# Fitting a nanobody to a CYTH domain

A tryptophan lies on a beta strand of our target, a CYTH domain-containing protein from Bacteroidota. Its broad ring shares the site with a methionine, two tyrosines and several acidic side chains.

Target sequence: MEVNDLKSYLKLEIIWRDEHMFELKVTASNKRFSGTTEVYDTSESLYNFAQKLIGFPKDDKQLMYELGKQNGYAFCSLKFYCIDGFGKIGVHIILEDNVNTEFRNEEKSKVKFEIIVEPAAIDNFQKNLLDLSNKQKGIALLYGNDNRLIN

Starting nanobody: AVQLQASGGGFVQPGGSLRLSCAASGFTNIIAIMGWFRQAPGKEREFVSAIFLDLSFTYYADSVKGRFTISRDNSKNTVYLQMNSLRAEDTATYYCAAALKFRGLGESNFDYWGQGTQVTVSS

Here is the predicted structure of the unmutated complex.
């Protein structure tokens, strides 16, 4: 599935699996910066995350989903929160790719930014995440409209 | 560079036990999986056991399940292979290996290799 580069987005793709876990390729862009990393998760953990997104934001102020290890081989942090109380949802994204040549810290990459999404996009995303966790293959894609509230 | 130092090999009678150690040094924070392979004279190098360091999942070749246990020391980037109920067929050079990404247990998926330690099981 090709991504629309004219939009902000978050994409999770299962690129490998075994009997215990799968590898997720996580790609995100706010149209100004983009990043990619690969982390590992289990069907149970991904399913639980997808379940928490159903009807978000109902009672929860925020949701967090983190994989890998900060400053380890890779890291992915996704934090979902309601921005203005009327439907705009912020997704704060941190991706780290820390595999580097020894003594070459310059080869490490990190992105940290927000994308802004509508609740309807979250509803579609959580359905795709449920399917991903059940089938252990495929893609979940979350589009945003802008990287700022001001138009 | 990542360096892997294997130790703990030796001579043991059938039914005996040995514990292998593999210490990783260098830029070890990016290692995703560590494990063990072995090669007997005249045979292909074969997978023995591995541990995925992030989630602590363990993997074993069918021939060693129930007899060997892989474990790790979180503070030292050290992996251990406890080998119990050893048999003559376990005689081999045992190699420690590490990978920066984990996409299978074939030897071609492992990026770094130790020099090996000899295990000999004989009466």

Residues are numbered sequentially along each chain, not by an antibody scheme. All structures and outcomes here were computed, not measured, with each effect judged by comparing predicted interfaces.

At the start, the binder's CDR3 loop laid Phe102 against target Trp16, Met21 and Tyr40, while its Lys101 and Arg103 paired with target Glu38 and Glu23. CDR2 covered the area around target His20 and Met21, and CDR1 reached the target loops bearing Tyr73 and Glu102. Each design was built from, and compared with, the best one so far, called the parent.

## 1. N29D/D54T

N29D/D54T probably made no difference to predicted binding. Binder Asn29 had shared a backbone hydrogen bond with target Tyr73, whereas Asp29 formed a salt bridge with target Lys69. Binder Thr54 still touched Tyr73 but lacked the aspartate's hydrogen bond, and binder Ala1 lost its bond to target Glu102. Gains and losses may have cancelled, and neither change was kept.

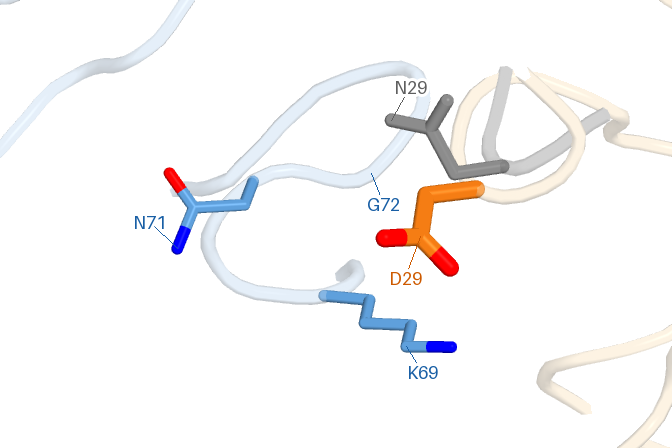
N29D, with the old side chain in gray, the new one in orange, and target Lys69, Asn71 and Gly72 in blue. Throughout, dashed lines are the polar contacts of just the one model drawn; the description keeps to bonds found in a majority of the models.

## 2. F52E/K101W

F52E/K101W on the binder sent predicted binding far below the parent's. Binder Phe52 had rested on target Met21 and Tyr40, and Lys101 had paired with target Glu38. The variant had no reliable pose to inspect. Putting a charge against a greasy surface and removing a salt bridge could each have been costly.

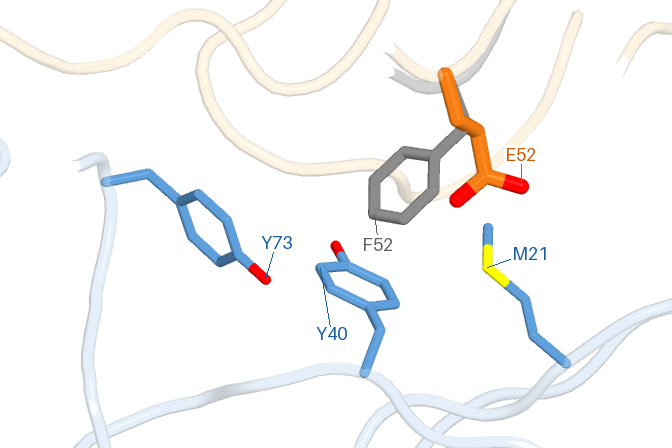
F52E laid onto the parent's pose, beside target Met21, Tyr40 and Tyr73.

## 3. D54S/R103A

For D54S/R103A, predicted binding went down sharply, and the nanobody could not be placed with confidence. Binder Arg103 had leaned on target Trp16 and formed a salt bridge with target Glu23, jobs that suit a long, positive side chain and not alanine. Binder Asp54, a hydrogen-bond partner of target Tyr73, was replaced too, so the cause was not isolated.

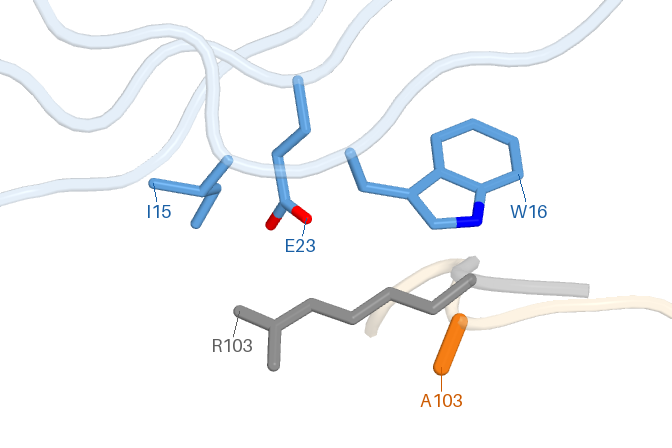
R103A laid onto the parent's pose, with target Ile15, Trp16 and Glu23.

## 4. F27Y/F57H

What F27Y/F57H did to modelled binding was leave it about as it was. Binder Tyr27 stayed on target Glu102 and traded target Asn100 for Phe103. Binder His57 held target His20 and Met21 but let go of Thr42. Both positions seemed to accept a more polar ring here, and the parent stayed.

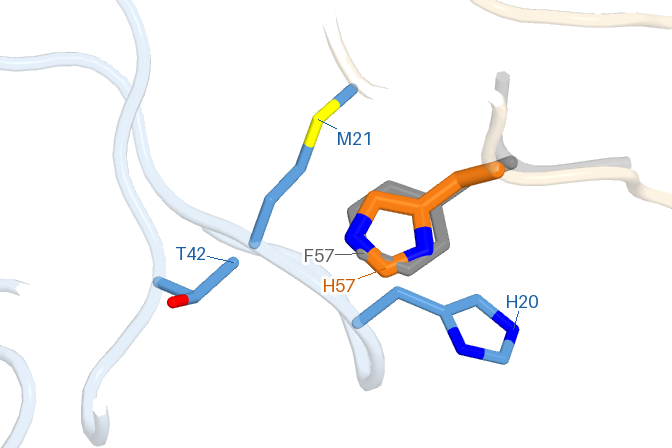
F57H near target His20, Met21 and Thr42.

## 5. F27H/F102Q

With F27H/F102Q applied, binding was predicted to be greatly reduced, and no dependable pose emerged. Binder Phe27 had touched target Asn100 and Glu102, while binder Phe102 had sat among target Trp16, Met21 and Tyr40. Histidine at least preserves a ring, so the flexible, polar glutamine was the likelier culprit.

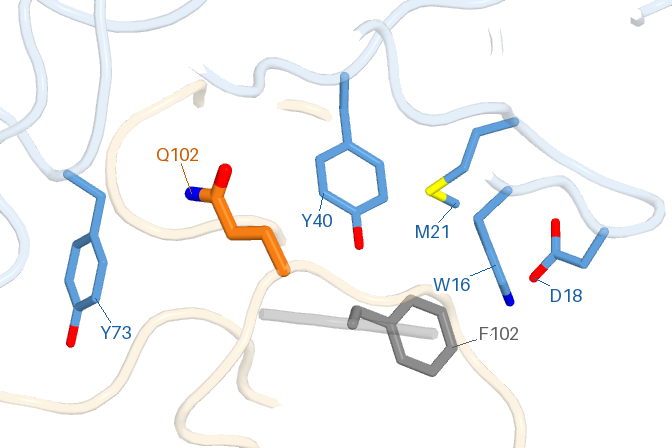
F102Q among target Trp16, Asp18, Met21 and Tyr40.

## 6. Y59K/R103A

Y59K/R103A probably impaired binding severely, according to the prediction, and the new contacts were uncertain. Binder Tyr59 had hydrogen-bonded to target Asp18 and lain against target His20. Lysine might in principle pair with that aspartate, but it did not rescue a design again missing binder Arg103.

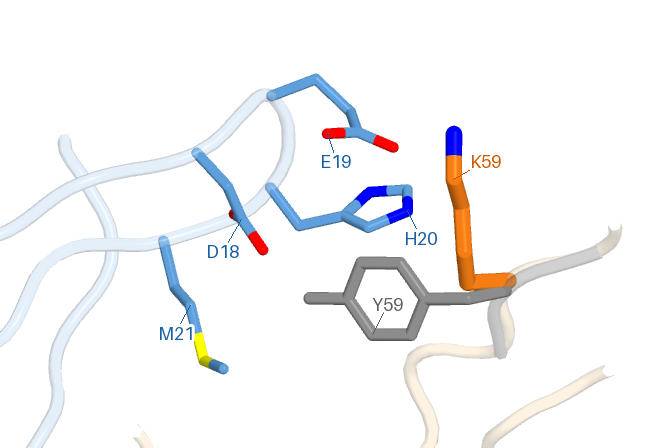
Y59K laid onto the parent's pose, near target Asp18, Glu19, His20 and Met21.

## 7. F57I/F102P

F57I/F102P left computed binding far down against the parent, with no trustworthy pose. The binder gave up two rings that had touched target Met21. Proline also restricts the backbone and lacks an amide hydrogen, which may have mattered because the main chain of binder Phe102 had bonded to target Tyr40.

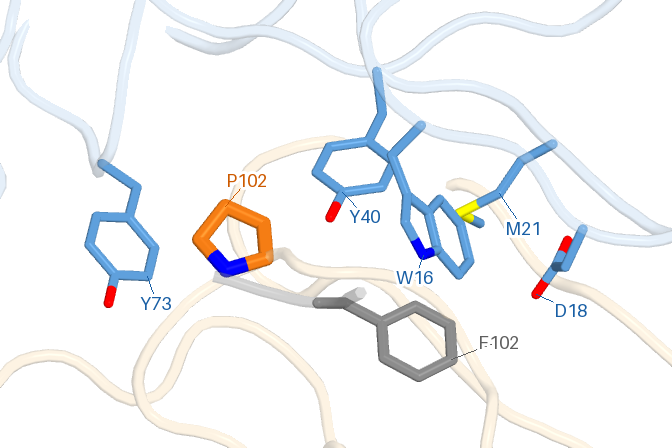
F102P beside target Trp16, Met21 and Tyr40.

## 8. I30V/F102K

After I30V/F102K, predicted binding fell steeply and the binder's placement was unresolved. Valine shortened binder Ile30, which had touched target Tyr73 and Val99. Lysine was the more drastic change, offering a charged chain where target Trp16, Met21 and Tyr40 had met a flat, nonpolar ring.

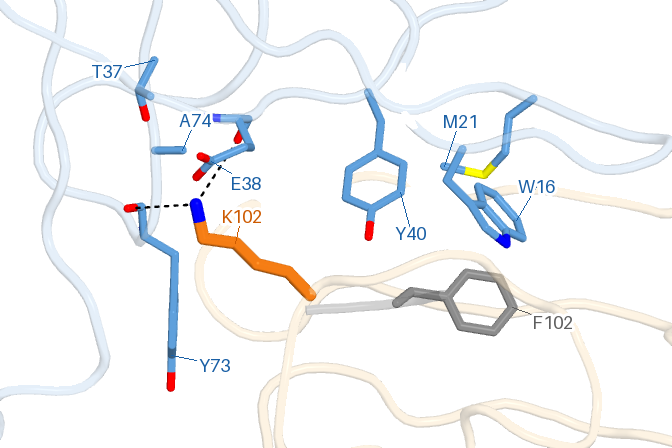
F102K with target Trp16, Met21, Glu38 and Tyr40.

## 9. F52W/R103S

The effect of F52W/R103S on predicted binding was to weaken it greatly. No convincing complex formed. Tryptophan may have been too bulky where binder Phe52 met target Met21 and Tyr40, and serine could hardly replace the arginine's salt bridge to target Glu23. Every design lacking binder Arg103 had fared badly, though always with a second change.

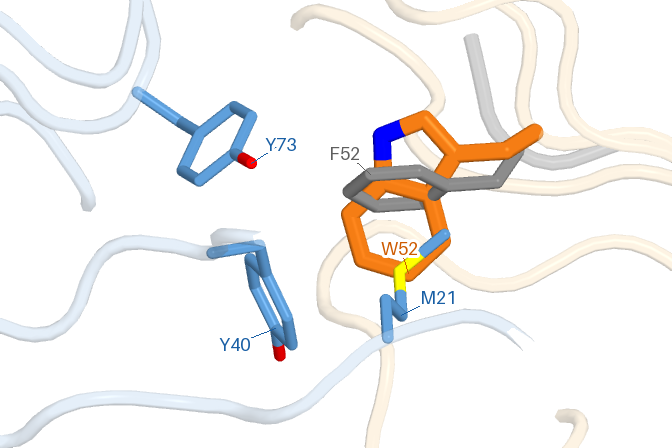
F52W against target Met21, Tyr40 and Tyr73.

## 10. D54T/F102Y

With D54T/F102Y applied, binding was predicted to be enhanced, and this design became the parent. Binder Tyr102 preserved the ring's contacts and the backbone bond to target Tyr40, and added a hydrogen bond to target Asp18. Binder Thr54 only grazed target Tyr73, and Ala1 again lost its bond to target Glu102. The contacts therefore pointed to the new hydroxyl, a good partner for an acid bordering a hydrophobic patch.

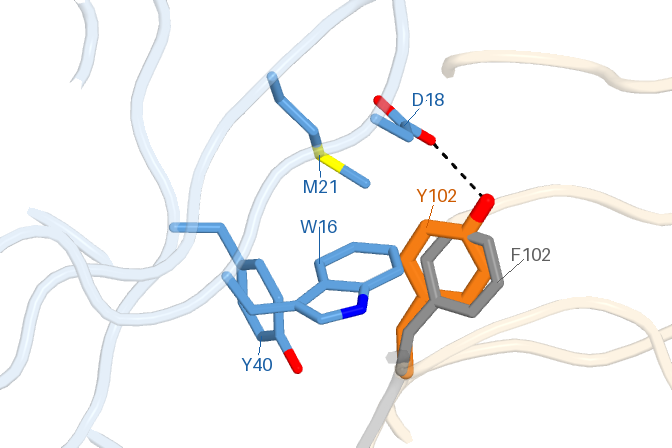
F102Y with target Trp16, Asp18, Met21 and Tyr40.

## 11. I30L/T54D

I30L/T54D probably improved binding, as modelled, and both changes were carried forward. In the parent, binder Ile30 touched only target Asn98, while Leu30 also reached target Gly72 and Phe103. Leucine branches farther from the backbone, which may suit these loops. The restored binder Asp54 regained its hydrogen bond to target Tyr73, so either change could have helped.

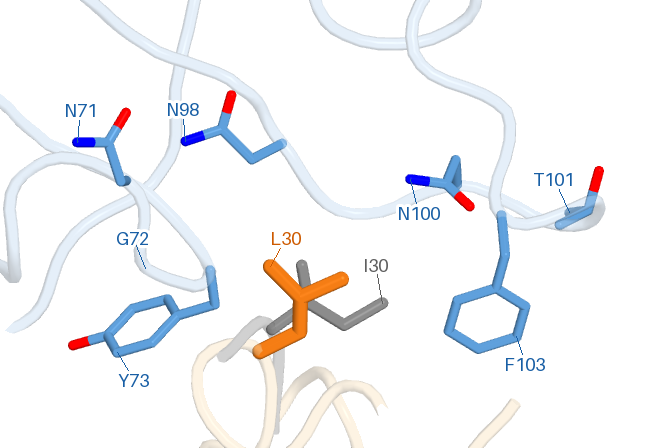
I30L among target Gly72, Tyr73, Asn98 and Phe103.

## 12. F52I/Y112I

F52I/Y112I on the binder brought predicted binding down. Binder Ile52 kept target Met21 but lost Tyr40, and binder Ile112 made no lasting contact where tyrosine had met target Phe103. Binder Leu55 picked up Met21, apparently too little to make up for two missing rings.

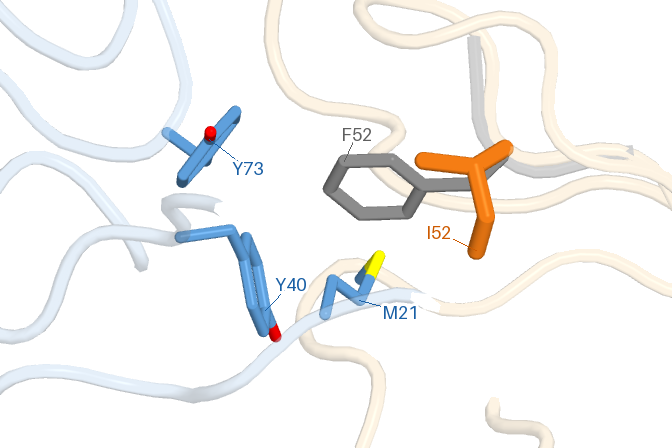
F52I beside target Met21, Tyr40 and Tyr73.

## 13. Y102G/Y112L

For Y102G/Y112L, computed binding dropped a long way. Binder Gly102 retained the backbone bond to target Tyr40 but had no side chain for target Trp16, Met21 or Asp18. Binder Leu112 lost target Phe103, and binder Arg103 lost its backbone bond to Trp16. The surviving main-chain bond seemed a poor substitute for aromatic packing.

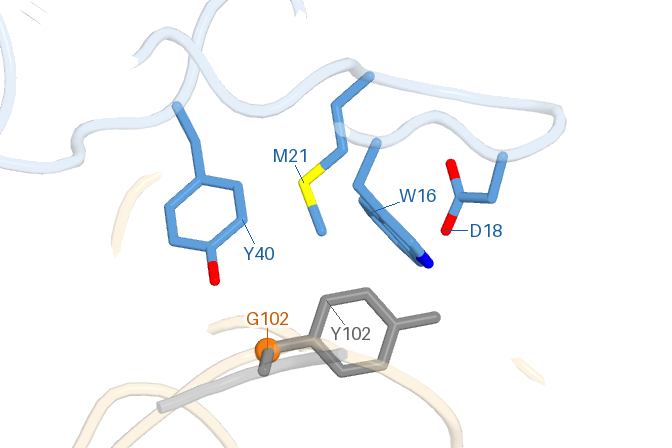
Y102G with target Trp16, Asp18, Met21 and Tyr40.

## 14. Y59N/Y102I

What Y59N/Y102I did to predicted binding was weaken it drastically, leaving no credible pose. Both binder tyrosines had hydrogen-bonded to target Asp18. Asparagine is much shorter and isoleucine has neither ring nor hydroxyl, so the design plausibly lost its hold on that acid along with nearby packing.

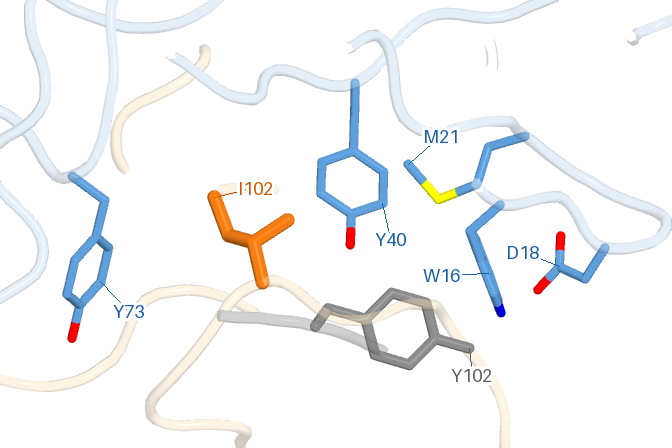
Y102I near target Trp16, Asp18, Met21 and Tyr40.

## 15. F52H/F57I

With F52H/F57I applied, binding was expected to be roughly maintained, so the parent stayed. Binder His52 kept both target Met21 and Tyr40, suggesting that a similarly sized ring was enough. Binder Ile57 held target His20 and Met21 without Thr42. Elsewhere, binder Leu55 gained target Met21, Tyr40 and Asp41, while binder Ala32 slipped off target Tyr73.

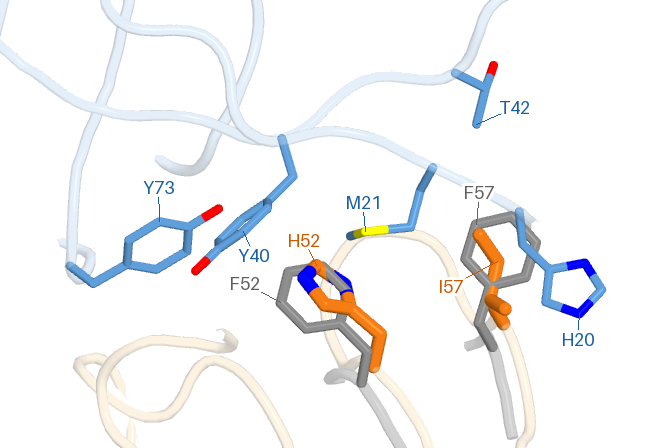
F57I and F52H with target His20, Met21, Tyr40 and Thr42.

## 16. F52H/E107V

F52H/E107V probably made no difference to modelled binding and was not kept. Binder His52 again matched the phenylalanine's contacts, and Leu55 again settled on target Met21, Tyr40 and Asp41. Binder position 107 had no consistent partner as either glutamate or valine.

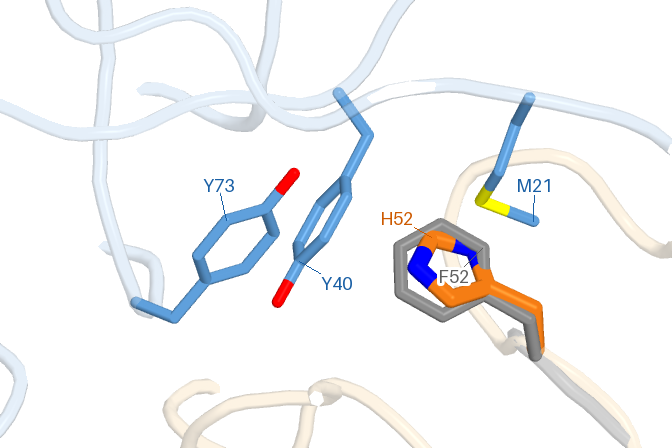
F52H against target Met21, Tyr40 and Tyr73.

## 17. L30H/F57Y

L30H/F57Y put predicted binding far below the parent's. Binder His30 bonded to the backbone of target Asn98 and touched target Tyr73 but left Phe103. Binder Tyr57 kept only target His20, giving up Met21 and Thr42. Binder Asn29 and Asp54 lost hydrogen bonds to target Asn71 and Tyr73. New contacts from binder Lys101 and Arg103 apparently could not offset this wider disturbance.

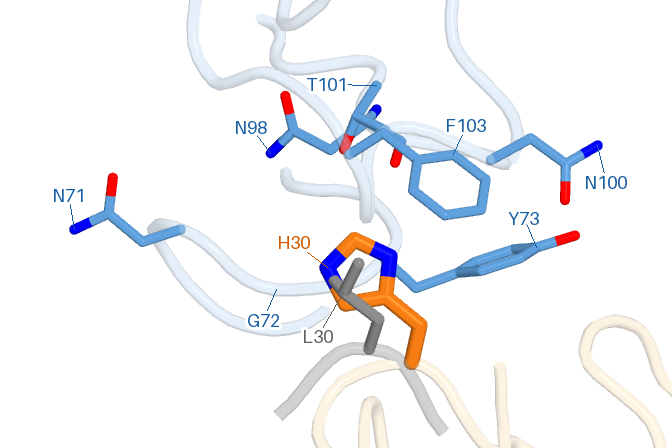
L30H among target Gly72, Tyr73, Asn98 and Phe103.

## 18. A32T/F57I

After A32T/F57I, predicted binding went up, and both changes were kept. Binder Thr32 offered target Tyr73 a larger side chain, and Ile57 held target His20 and Met21. Binder Leu55 gained target Tyr40 and Asp41, and Ala1 regained its bond to target Glu102. Against that, binder Leu100 left target Val99, and Arg103 lost its backbone bond to target Trp16. The contacts alone did not clearly explain the gain.

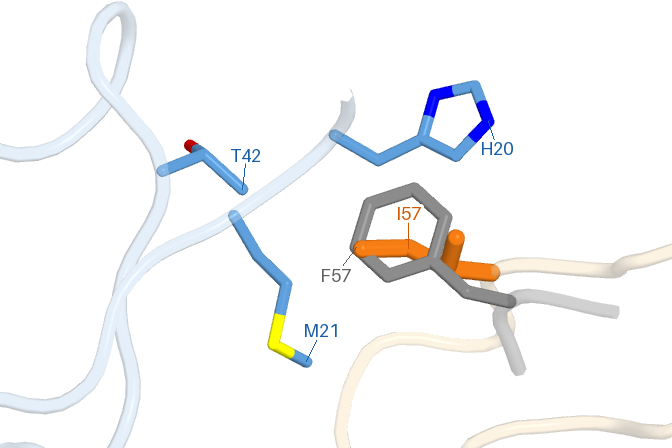
F57I beside target His20, Met21 and Thr42.

## What this target wants from a binder

Design 18 was the best overall, combining I30L/A32T/F57I/F102Y. It was predicted to bind far better than the start, with a confidently modelled interface.

Final nanobody: AVQLQASGGGFVQPGGSLRLSCAASGFTNLITIMGWFRQAPGKEREFVSAIFLDLSITYYADSVKGRFTISRDNSKNTVYLQMNSLRAEDTATYYCAAALKYRGLGESNFDYWGQGTQVTVSS

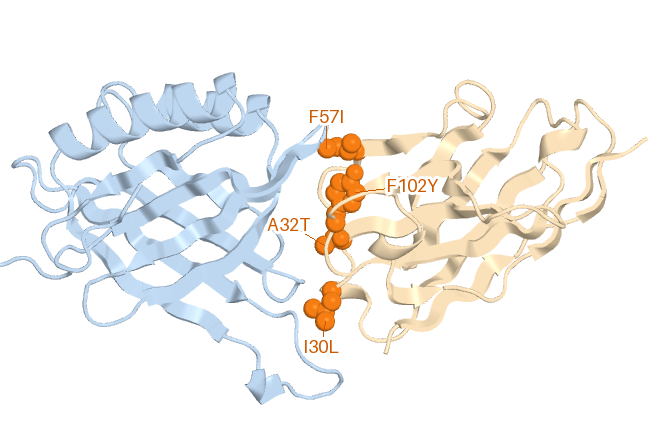
The final complex, with the target in pale blue, the binder in pale orange, and side chains that differ from the start as orange spheres.

The predictions favored an aromatic ring at binder position 102 against target Trp16, Met21 and Tyr40, ideally a tyrosine that joins binder Tyr59 in bonding to target Asp18. They also favored keeping the long, positive Lys101 and Arg103 on either side of it, facing target Glu23 and Glu38.

Around that core, binder position 52 suited a medium ring, either phenylalanine or histidine. Position 57 accepted phenylalanine, histidine or isoleucine, each touching target His20 and Met21. In CDR1, the best design placed leucine at 30 against target Asn98 and threonine at 32 against target Tyr73.

The predictions disfavored nonaromatic residues at binder position 102, short ones at 103, and designs that replaced Tyr59 or Lys101 or combined His30 with Tyr57. Because changes always came in pairs, each preference is an inference, best supported at binder positions 102 and 103.